# Reading an antibody interface with an ABM domain-containing protein

The starting design was an antibody Fv that sat across two helical stretches and the neighbouring loops of its target, an ABM domain-containing protein from the Terrabacteria group. Every structure and binding outcome here was predicted, and none was measured.

Target sequence: MSLTAIEHWYLTPEAAEKAFEVMQEMDDILEGNAHNSAGWDGHARFFQSHEDPTHVIMYYSWRSKAEHELLLESETALLKDFLAKYCTRDREVEYATELPVDV

Starting design: VH: QVQLVQSGAEVKKPGSSVKVSCKASGGTLIDSQVNWVRQAPGQGLEWMGGIFVKSGSANYAQKFQGRVTITADKSTSTAYMELSSLRSEDTAVYYCARKNTDDDERGHAMDVWGQGTTVTVSS VL: QSVLTQPPSASGTPGQRVTISCSGSSSNIERQYVNWYQQLPGTAPKLLIYDDDKRPSGVPDRFSGSKSGTSASLAISGLQSEDEADYYCAAWDLLLAEFVFGGGIKLTVL

Computed backbone of the complex, before any changes:
């Protein structure tokens, strides 16, 4: 059973004003590595907080926590310039299990 | 069933560029990563890079970064690989190979290969 | 030098079982899917095994893949003369961000 990775990104105020373009650039940087990985299980969704527009939340499925930790390690070098340009701190990651609530 | 048909053999001089095409027939490339893999005479397989056709995002092996450009034309279901600053050691057969990226049929292997394009670099 | 290590050659006689090995690392074989390609002389590679141990339609069940730790194996049972080919293991390497291949193994059927 796959799990959900939930990532919290913290943009500069300037980057937050164009958050869609900024997060599209991030996805383009990471797509090749992530989508070729055995752990990749589906599309990501992105949300910009109304209460704090510098805070972006994304979530996506991954096969396991151990494999996701390897992905995060592999992304460090890929994201170096992106983080320096657009972010105020490193992303925060938490893991959750999807509840199959029938609505 | 998707088939990949590549452009014909090329003879090039050192320092020039080559552009190889890879066209899908019997289907489209929109839900594909198209990869380029080369094989020098008597040698093994070497990945050069690939492109996710839907997004247009291309990725390259470090060895070829700066010399290779991979593109795709969604409307013609054709991918291209251009290798510049050719040297004699670039003499090889160049293959395109598809990885399925469709959500329902996703795989992690190159399941369809083109016939190969021989590129010879000689003075 | 290949990122994935394969012996350069192997041989067997018709009807025998042959096992072909491939060694890698945690960033490829252990944590990623291993695929195997068969290349007959003068032809393009053909997918033989995908996602460690799965066979595409049309590949006989005498071909099987397995993986343990950082090593993968391709087994061919009931060896036939038409199995004489080059065999490549392959995987994504998450740290290199590249597809990596073994050096290939030439299988001879005696």
């Amino acid at each position: 059973m796959s799990l959900t990775a939930i990532e919290h990104w913290y943009l500069t105020p300037e980057a937050a004003e164009k958050a869609f373009e900024v997060m599209q650039e991030m996805d383009d940087i990471l797509e090749g590595n992530a989508h070729n990985s055995a752990g990749w299980d589906g599309h990501a969704r992105f949300f910009q907080s109304h209460e704090d527009p510098t805070h972006v939340i994304m979530y996506y499925s991954w096969r396991s926590k151990a494999e996701h930790e390897l992905l995060l390690e592999s992304e460090t070098a890929l994201l170096k310039d992106f983080l320096a340009k657009y972010c105020t701190r490193d992303r925060e990651v938490e893991y959750a299990t999807e509840l199959p609530v029938d609505v | 069933q998707v088939q990949l048909v590549q452009s014909g053999a090329e003879v090039k001089k050192p320092g020039s560029s080559v552009k190889v095409s890879c066209k899908a027939s019997g289907g489209t490339l929109i839900d594909s990563q198209v990869n380029w893999v080369r094989q020098a005479p008597g040698q093994g397989l070497e990945w050069m890079g690939g492109i996710f056709v839907k997004s247009g995002s291309a990725n390259y092996a470090q060895k070829f970064q700066g010399r290779v450009t991979i593109t795709a034309d969604k409307s013609t279901s054709t991918a291209y690989m251009e290798l510049s600053s050719l040297r004699s050691e670039d003499t090889a057969v160049y293959y395109c190979a598809r990885k399925n990226t469709d959500d329902d049929e996703r795989g992690h292997a190159m399941d369809v290969w083109g016939q190969g394009t021989t590129v010879t670099v000689s003075s | 030098q290949s990122v994935l290590t394969q012996p350069p050659s192997a041989s067997g006689t018709p009807g025998q079982r042959v096992t072909i090995s491939c060694s890698g690392s945690s960033s490829n074989i252990e944590r990623q899917y291993v695929n195997w390609y068969q290349q007959l002389p003068g032809t393009a590679p053909k997918l033989l095994i995908y996602d460690d141990d799965k066979r595409p339609s049309g590949v006989p069940d005498r071909f099987s893949g397995s993986k343990s730790g950082t090593s993968a194996s391709l087994a061919i049972s009931g060896l036939q003369s038409e199995d004489e080919a080059d065999y490549y293991c392959a995987a994504w390497d998450l740290l290199l961000a590249e597809f990596v291949f073994g050096g290939g193994i030439k299988l001879t059927v005696l």

Binder residues carry H: or L: for the heavy or light chain, and target residues have no prefix. Numbering runs sequentially along each chain.

CDR-H2 lay along the first helical stretch, with H:F52 against E31, G32 and H35, and with H:S55 and H:S57 hydrogen-bonded to E31 and the D28 backbone, respectively. H:K99, L:W92 and L:F99 gathered around N36, the tryptophan also engaging N33. CDR-L1 met the loop residues S37, A38 and R63, while L:L94 and L:L95 of CDR-L3 covered the second stretch, from L70 to S74. Each variant was compared with its parent, the best design up to that point.

## 1. L to R at position L:95

With L to R at position L:95, predicted binding stayed about where it was. The leucine had rested against E73 and S74, whereas the arginine found no lasting partner despite the nearby glutamate. The backbone bond from L:L94 to N33 also went. These contacts apparently contributed little, and the parent was kept.

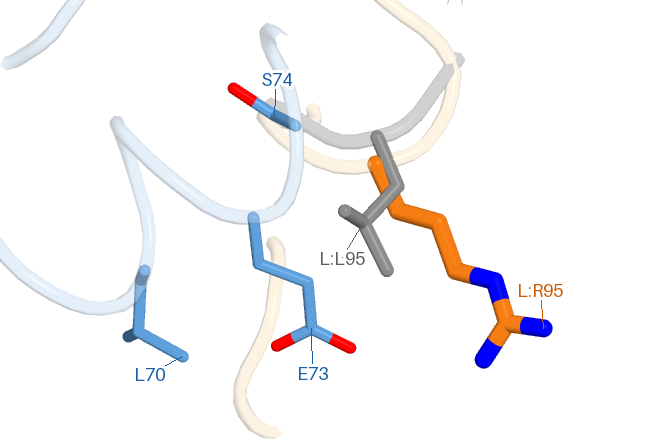
L to R at position L:95 beside L70, E73 and S74, with the old side chain gray, the new one orange and target residues blue. These views use one predicted model apiece and draw its polar contacts as dashes; a bond that most other predictions lack is treated as absent in the text.

## 2. Y to I at position L:33

Carrying Y to I at position L:33, the binder was predicted to hold the target much as the parent did. Isoleucine still met A38 but gave up the tyrosine's packing and hydrogen bond with R63. Bonds to S37 and the N33 backbone disappeared elsewhere, and H:R106 came near the like-charged R63. The contacts did not explain why this cost so little. Tyrosine stayed.

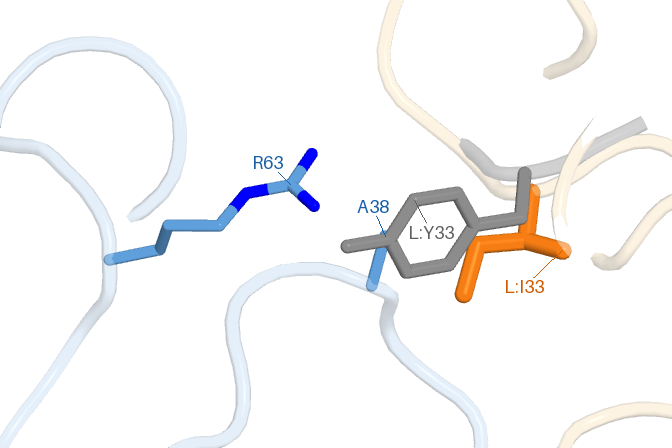
Y to I at position L:33, with A38 and R63.

## 3. L to P at position L:94

What L to P at position L:94 did to predicted binding was improve it. Proline kept the backbone hydrogen bond to N33 and the contact with L70, but no longer reached L71 or S74. L:S27 joined in against L70, while L:Q32 lost its bond to S37. Since proline restricts the backbone, the benefit may have come from a better-organized CDR-L3. This variant became the parent.

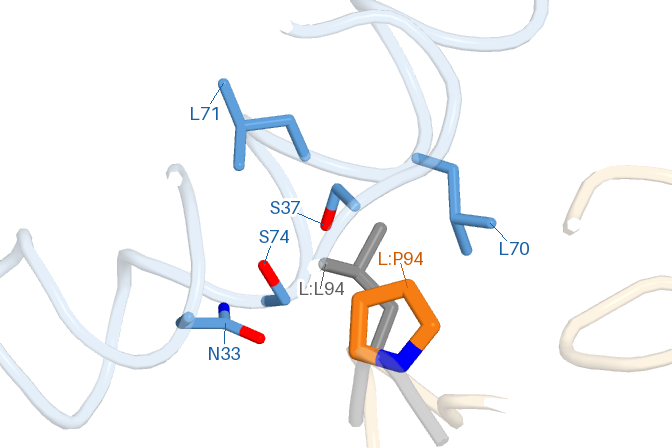
L to P at position L:94, with N33, S37, L70, L71 and S74.

## 4. F to R at position H:52 and A to H at position L:97

Together, F to R at position H:52 and A to H at position L:97 made for a better predicted binder. The arginine stayed against E31 and H35 and added a salt bridge to E31. Where alanine had only grazed N33, histidine lay against N33 and L78 and hydrogen-bonded to the S74 backbone. H:Q33 also gained a bond to N36. This variant alone could not apportion the credit, and both mutations were carried forward.

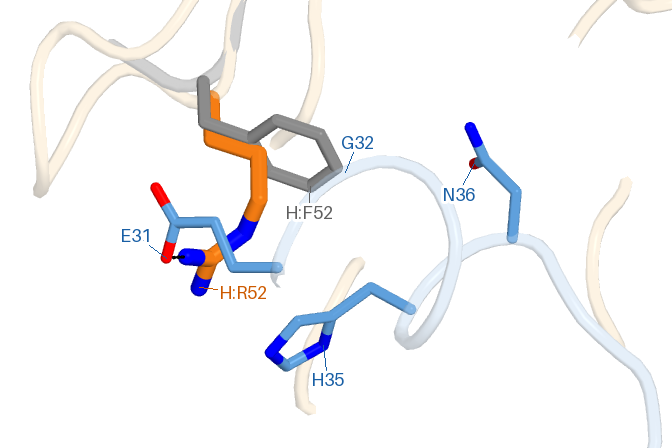
F to R at position H:52, with E31, G32, H35 and N36.

## 5. R to F at position H:52

The complex bearing R to F at position H:52 was predicted to be about as tight as the parent's. Phenylalanine returned to E31, G32 and H35, and the salt bridge vanished at no evident cost. That pointed to L:H97 as the main source of the preceding gain. The parent kept its arginine.

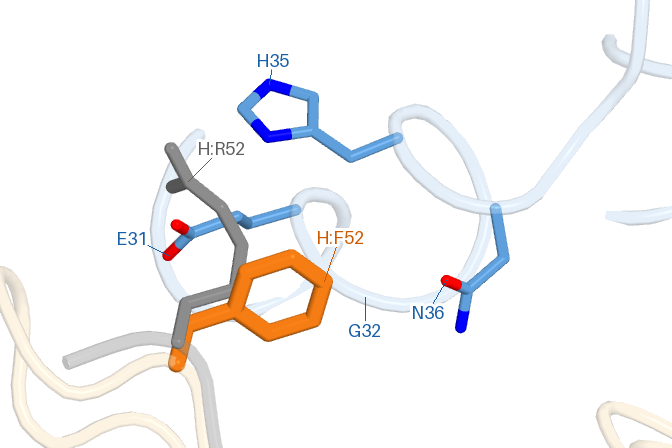
R to F at position H:52, with E31, G32, H35 and N36.

## 6. Q to Y at position L:32

When it came to Q to Y at position L:32, predicted binding got worse. Glutamine had hydrogen-bonded to the A38 backbone; tyrosine instead bonded to the N33 backbone and leaned on N33, N36 and S37. The binder shifted, and CDR-H2 traded its polar links to E31 for D27 and D28. The ring probably could not fit the original pose, and it was dropped.

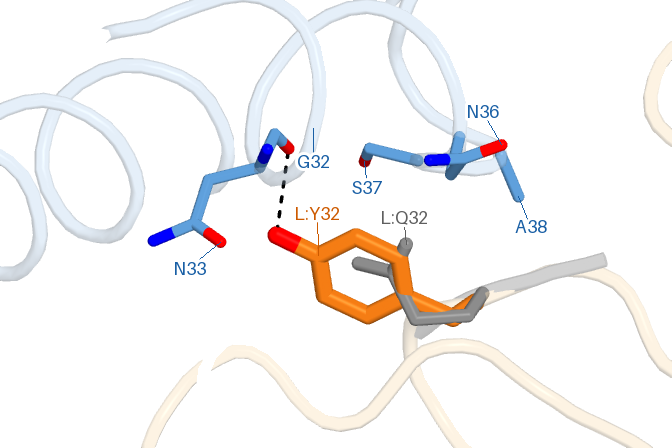
Q to Y at position L:32, with G32, N33, N36, S37 and A38, the old binder overlaid on the new pose.

## 7. K to A at position H:99 and Y to L at position L:33

With K to A at position H:99 and Y to L at position L:33, the binder was expected to bind more loosely. Lysine had hydrogen-bonded to N36 and the H35 backbone, and alanine offered no replacement. Leucine left R63, kept A38 and made a main-chain bond with N36 as the pose moved. Losing the lysine seemed the likelier cause, since L:33 had tolerated isoleucine, but neither mutation was tested alone. Neither was kept.

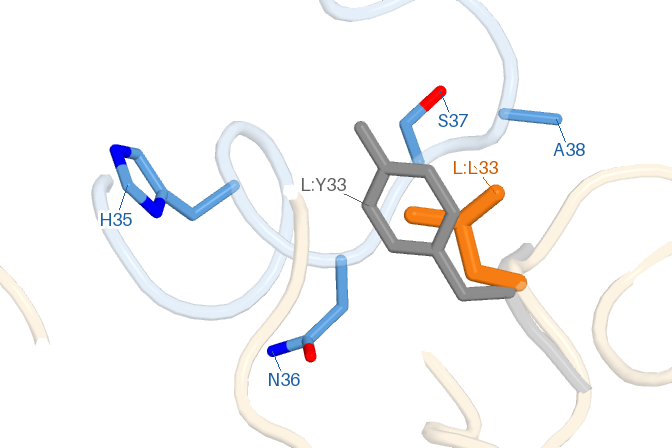
Y to L at position L:33, with H35, N36, S37 and A38, the old binder overlaid on the new pose.

## 8. Q to E at position H:33

The effect of Q to E at position H:33 was to improve computed binding. This CDR-H1 residue hydrogen-bonded to N36 both before and after, so the contacts alone did not explain the gain. Glutamate has the same reach as glutamine, and its charge may have made it a stronger acceptor for the asparagine amide. This variant became the parent.

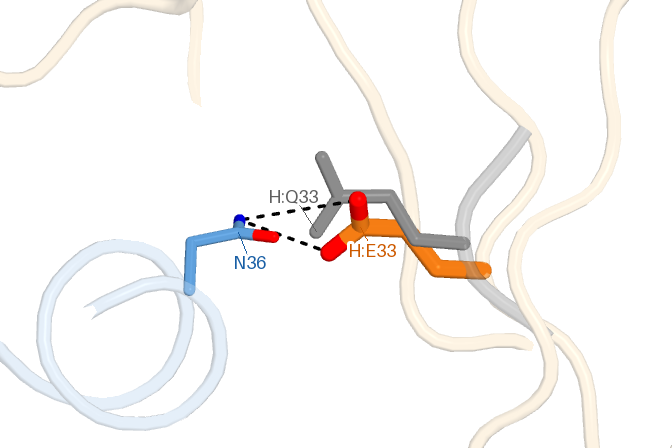
Q to E at position H:33, with N36.

## 9. H to F at position L:97

Against this target, H to F at position L:97 made for a far worse predicted binder. Phenylalanine still lay against N33 and L78, but its ring has no polar atom to bond with the S74 backbone. That hydrogen bond therefore looked central to the value of the histidine, which was retained.

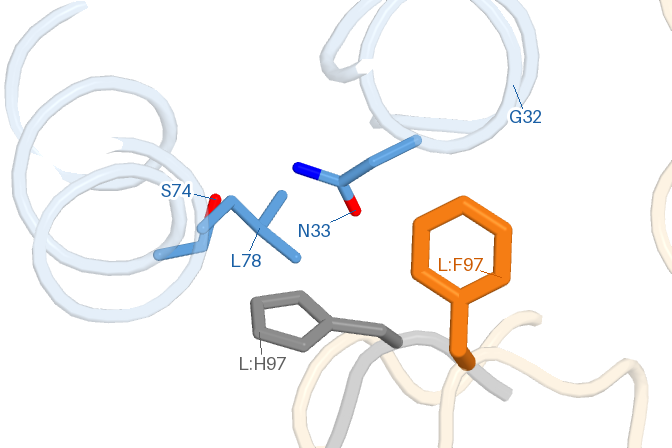
H to F at position L:97, with G32, N33, S74 and L78.

## 10. R to N at position H:52 and R to Y at position H:106

The complex bearing R to N at position H:52 and R to Y at position H:106 was modelled as looser than the parent's. H:R52 had been lying against E31 and G32, and the shorter asparagine reached only E31. Neither residue at H:106 held a steady contact. Reduced coverage of the helix was a plausible cause, though an indirect effect through CDR-H3 remained possible. The parent stood.

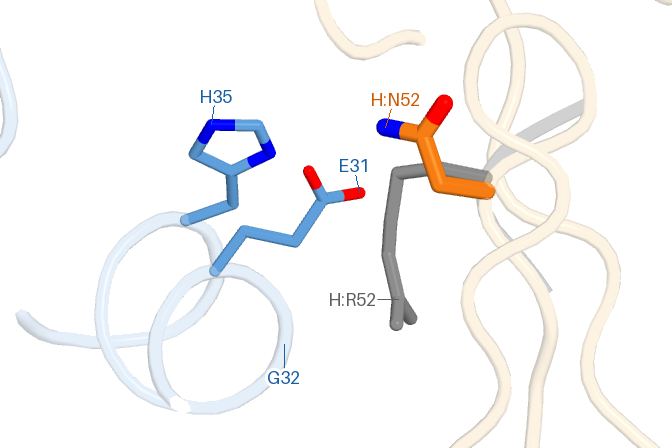
R to N at position H:52, with E31, G32 and H35.

## 11. E to R at position H:33

With E to R at position H:33, predicted binding got much worse. The bond to N36 gave way to a salt bridge with E31, and the binder shifted, losing L:Q32's bond to A38 and L:W92's packing against N33. The new salt bridges, including those from H:R52 to D27 and D28, apparently could not compensate. Glutamate stayed.

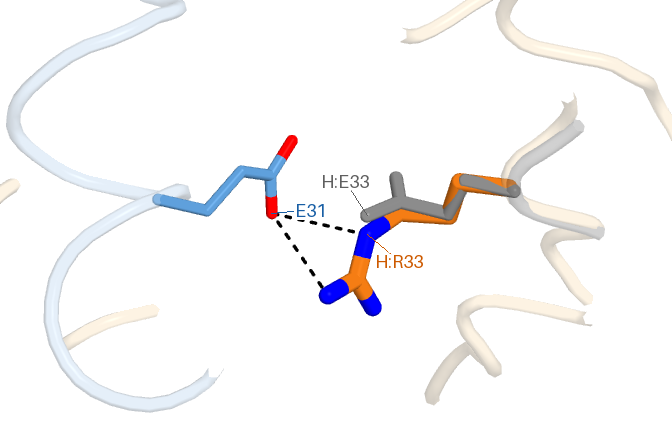
E to R at position H:33, with E31, the old binder overlaid on the new pose.

## 12. R to S at position L:31

Given R to S at position L:31, the binder was predicted to hold the target more loosely. Arginine had rested on L70, whereas serine only brushed A38, E67 and L70. The arginine's long aliphatic stem probably supplied nonpolar cover that serine could not. The mutation was not kept.

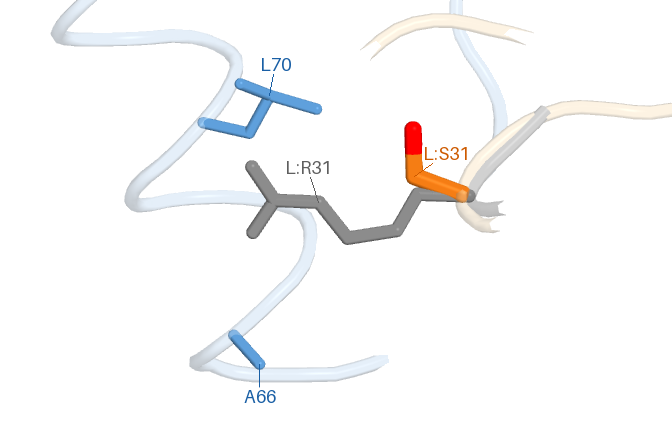
R to S at position L:31, with A66 and L70.

## 13. Q to E at position L:32 and P to I at position L:94

What Q to E at position L:32 and P to I at position L:94 did to predicted binding was reduce it sharply. Glutamate kept the A38 backbone bond and added one to S37, while isoleucine touched L70 and L71 and bonded to N33 through its backbone. These richer contacts did not explain the result. Burying a charge or losing proline's rigidity might have, and both mutations were dropped.

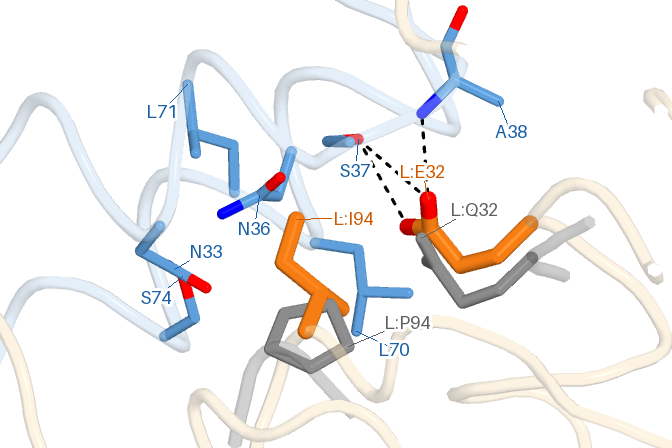
P to I at position L:94 and Q to E at position L:32, with N33, N36, S37, A38, L70, L71 and S74.

## 14. W to L at position L:92 and L to K at position L:95

Combining W to L at position L:92 with L to K at position L:95 made for a far worse predicted binder. The variant could not be placed reliably, so its contacts were unknown. In the parent, tryptophan had hydrogen-bonded to N33 and covered N33 and N36, while leucine met L70, E73 and S74. Because L:95 had earlier tolerated arginine, suspicion fell mainly on losing the tryptophan. The parent was kept.

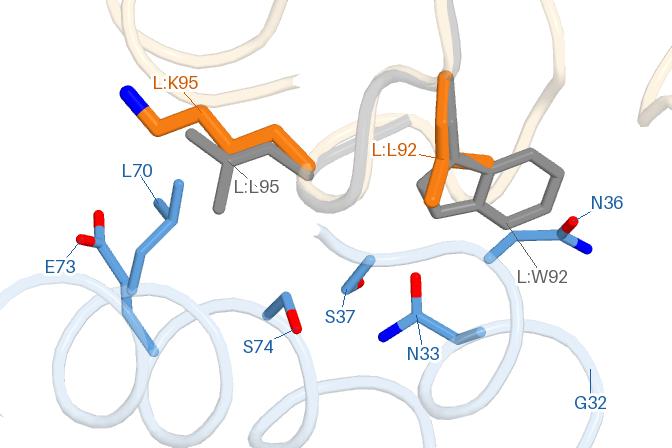
W to L at position L:92 and L to K at position L:95, overlaid on the parent's pose, with G32, N33, N36, S37, L70, E73 and S74.

## 15. N to S at position H:59 and Q to L at position L:32

The complex bearing N to S at position H:59 and Q to L at position L:32 was predicted to be far looser. Serine gave up only a glancing contact with G32. Leucine lost the hydrogen bond to the A38 backbone and merely skimmed A38 and L70, which seemed the larger loss, although the pairing left this unproven. Neither mutation went forward.

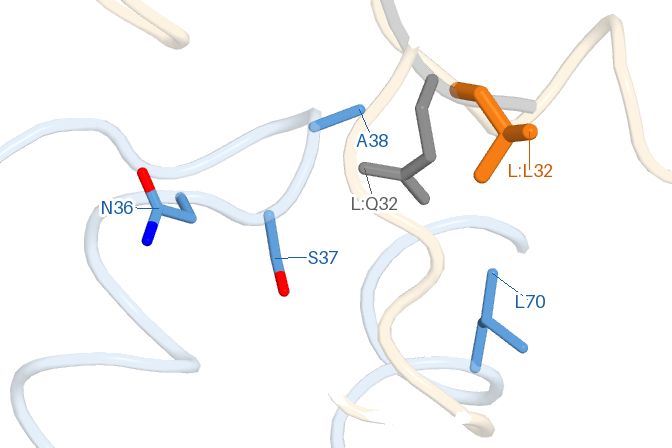
Q to L at position L:32, with N36, S37, A38 and L70.

## 16. E to N at position H:33

When it came to E to N at position H:33, predicted binding fell steeply. Asparagine, shorter and neutral, scarcely reached N36 and lost the hydrogen bond. Alongside the glutamine and arginine results, this suggested that both reach and negative charge mattered. Glutamate was retained.

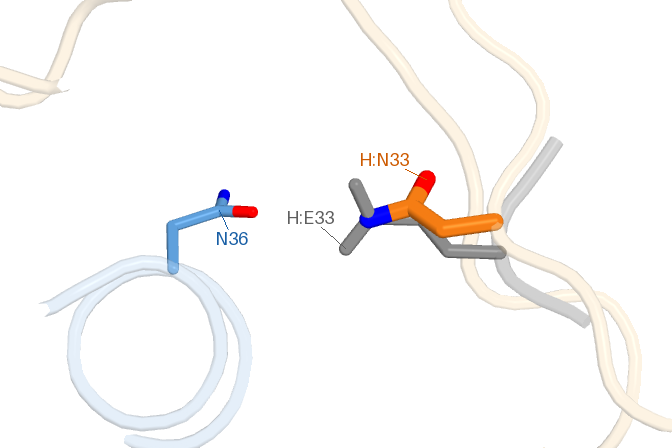
E to N at position H:33, with N36.

## The best design and what the target wants

The best design was variant 8, which differed from the start at H:E33, H:R52, L:P94 and L:H97. It was predicted to bind far better than the starting design, with moderate confidence in the modelled interface.

Final design: VH: QVQLVQSGAEVKKPGSSVKVSCKASGGTLIDSEVNWVRQAPGQGLEWMGGIRVKSGSANYAQKFQGRVTITADKSTSTAYMELSSLRSEDTAVYYCARKNTDDDERGHAMDVWGQGTTVTVSS VL: QSVLTQPPSASGTPGQRVTISCSGSSSNIERQYVNWYQQLPGTAPKLLIYDDDKRPSGVPDRFSGSKSGTSASLAISGLQSEDEADYYCAAWDPLLHEFVFGGGIKLTVL

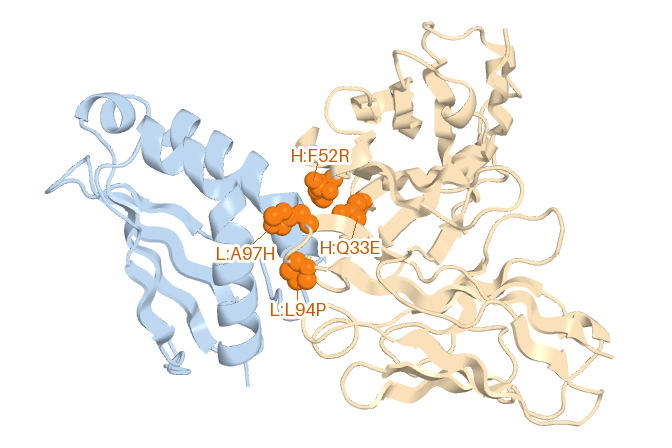
The whole final complex, with the target pale blue, the binder pale orange and side chains that differ from the start as orange spheres.

The predictions favored a binder built around the target's N33 and N36. Glutamate at H:33 and histidine at L:97 had the clearest support, the former bonding to N36 and the latter linking N33 and L78 with the S74 backbone. Lysine at H:99 and tryptophan at L:92 also appeared important, though only paired mutations tested them. Near L70, the models preferred proline at L:94 and the long arginine at L:31, with glutamine at L:32 holding the A38 backbone.

There was more latitude at H:52, which accepted arginine or phenylalanine, and at L:33 and L:95, which each tolerated a substitution in the starting design. The predictions argued against a short or positive side chain at H:33, a nonpolar ring at L:97, a small residue at L:31 and a bulky ring at L:32. Extra contacts were no guarantee of improvement, and every variant that shifted the pose was predicted to bind less well.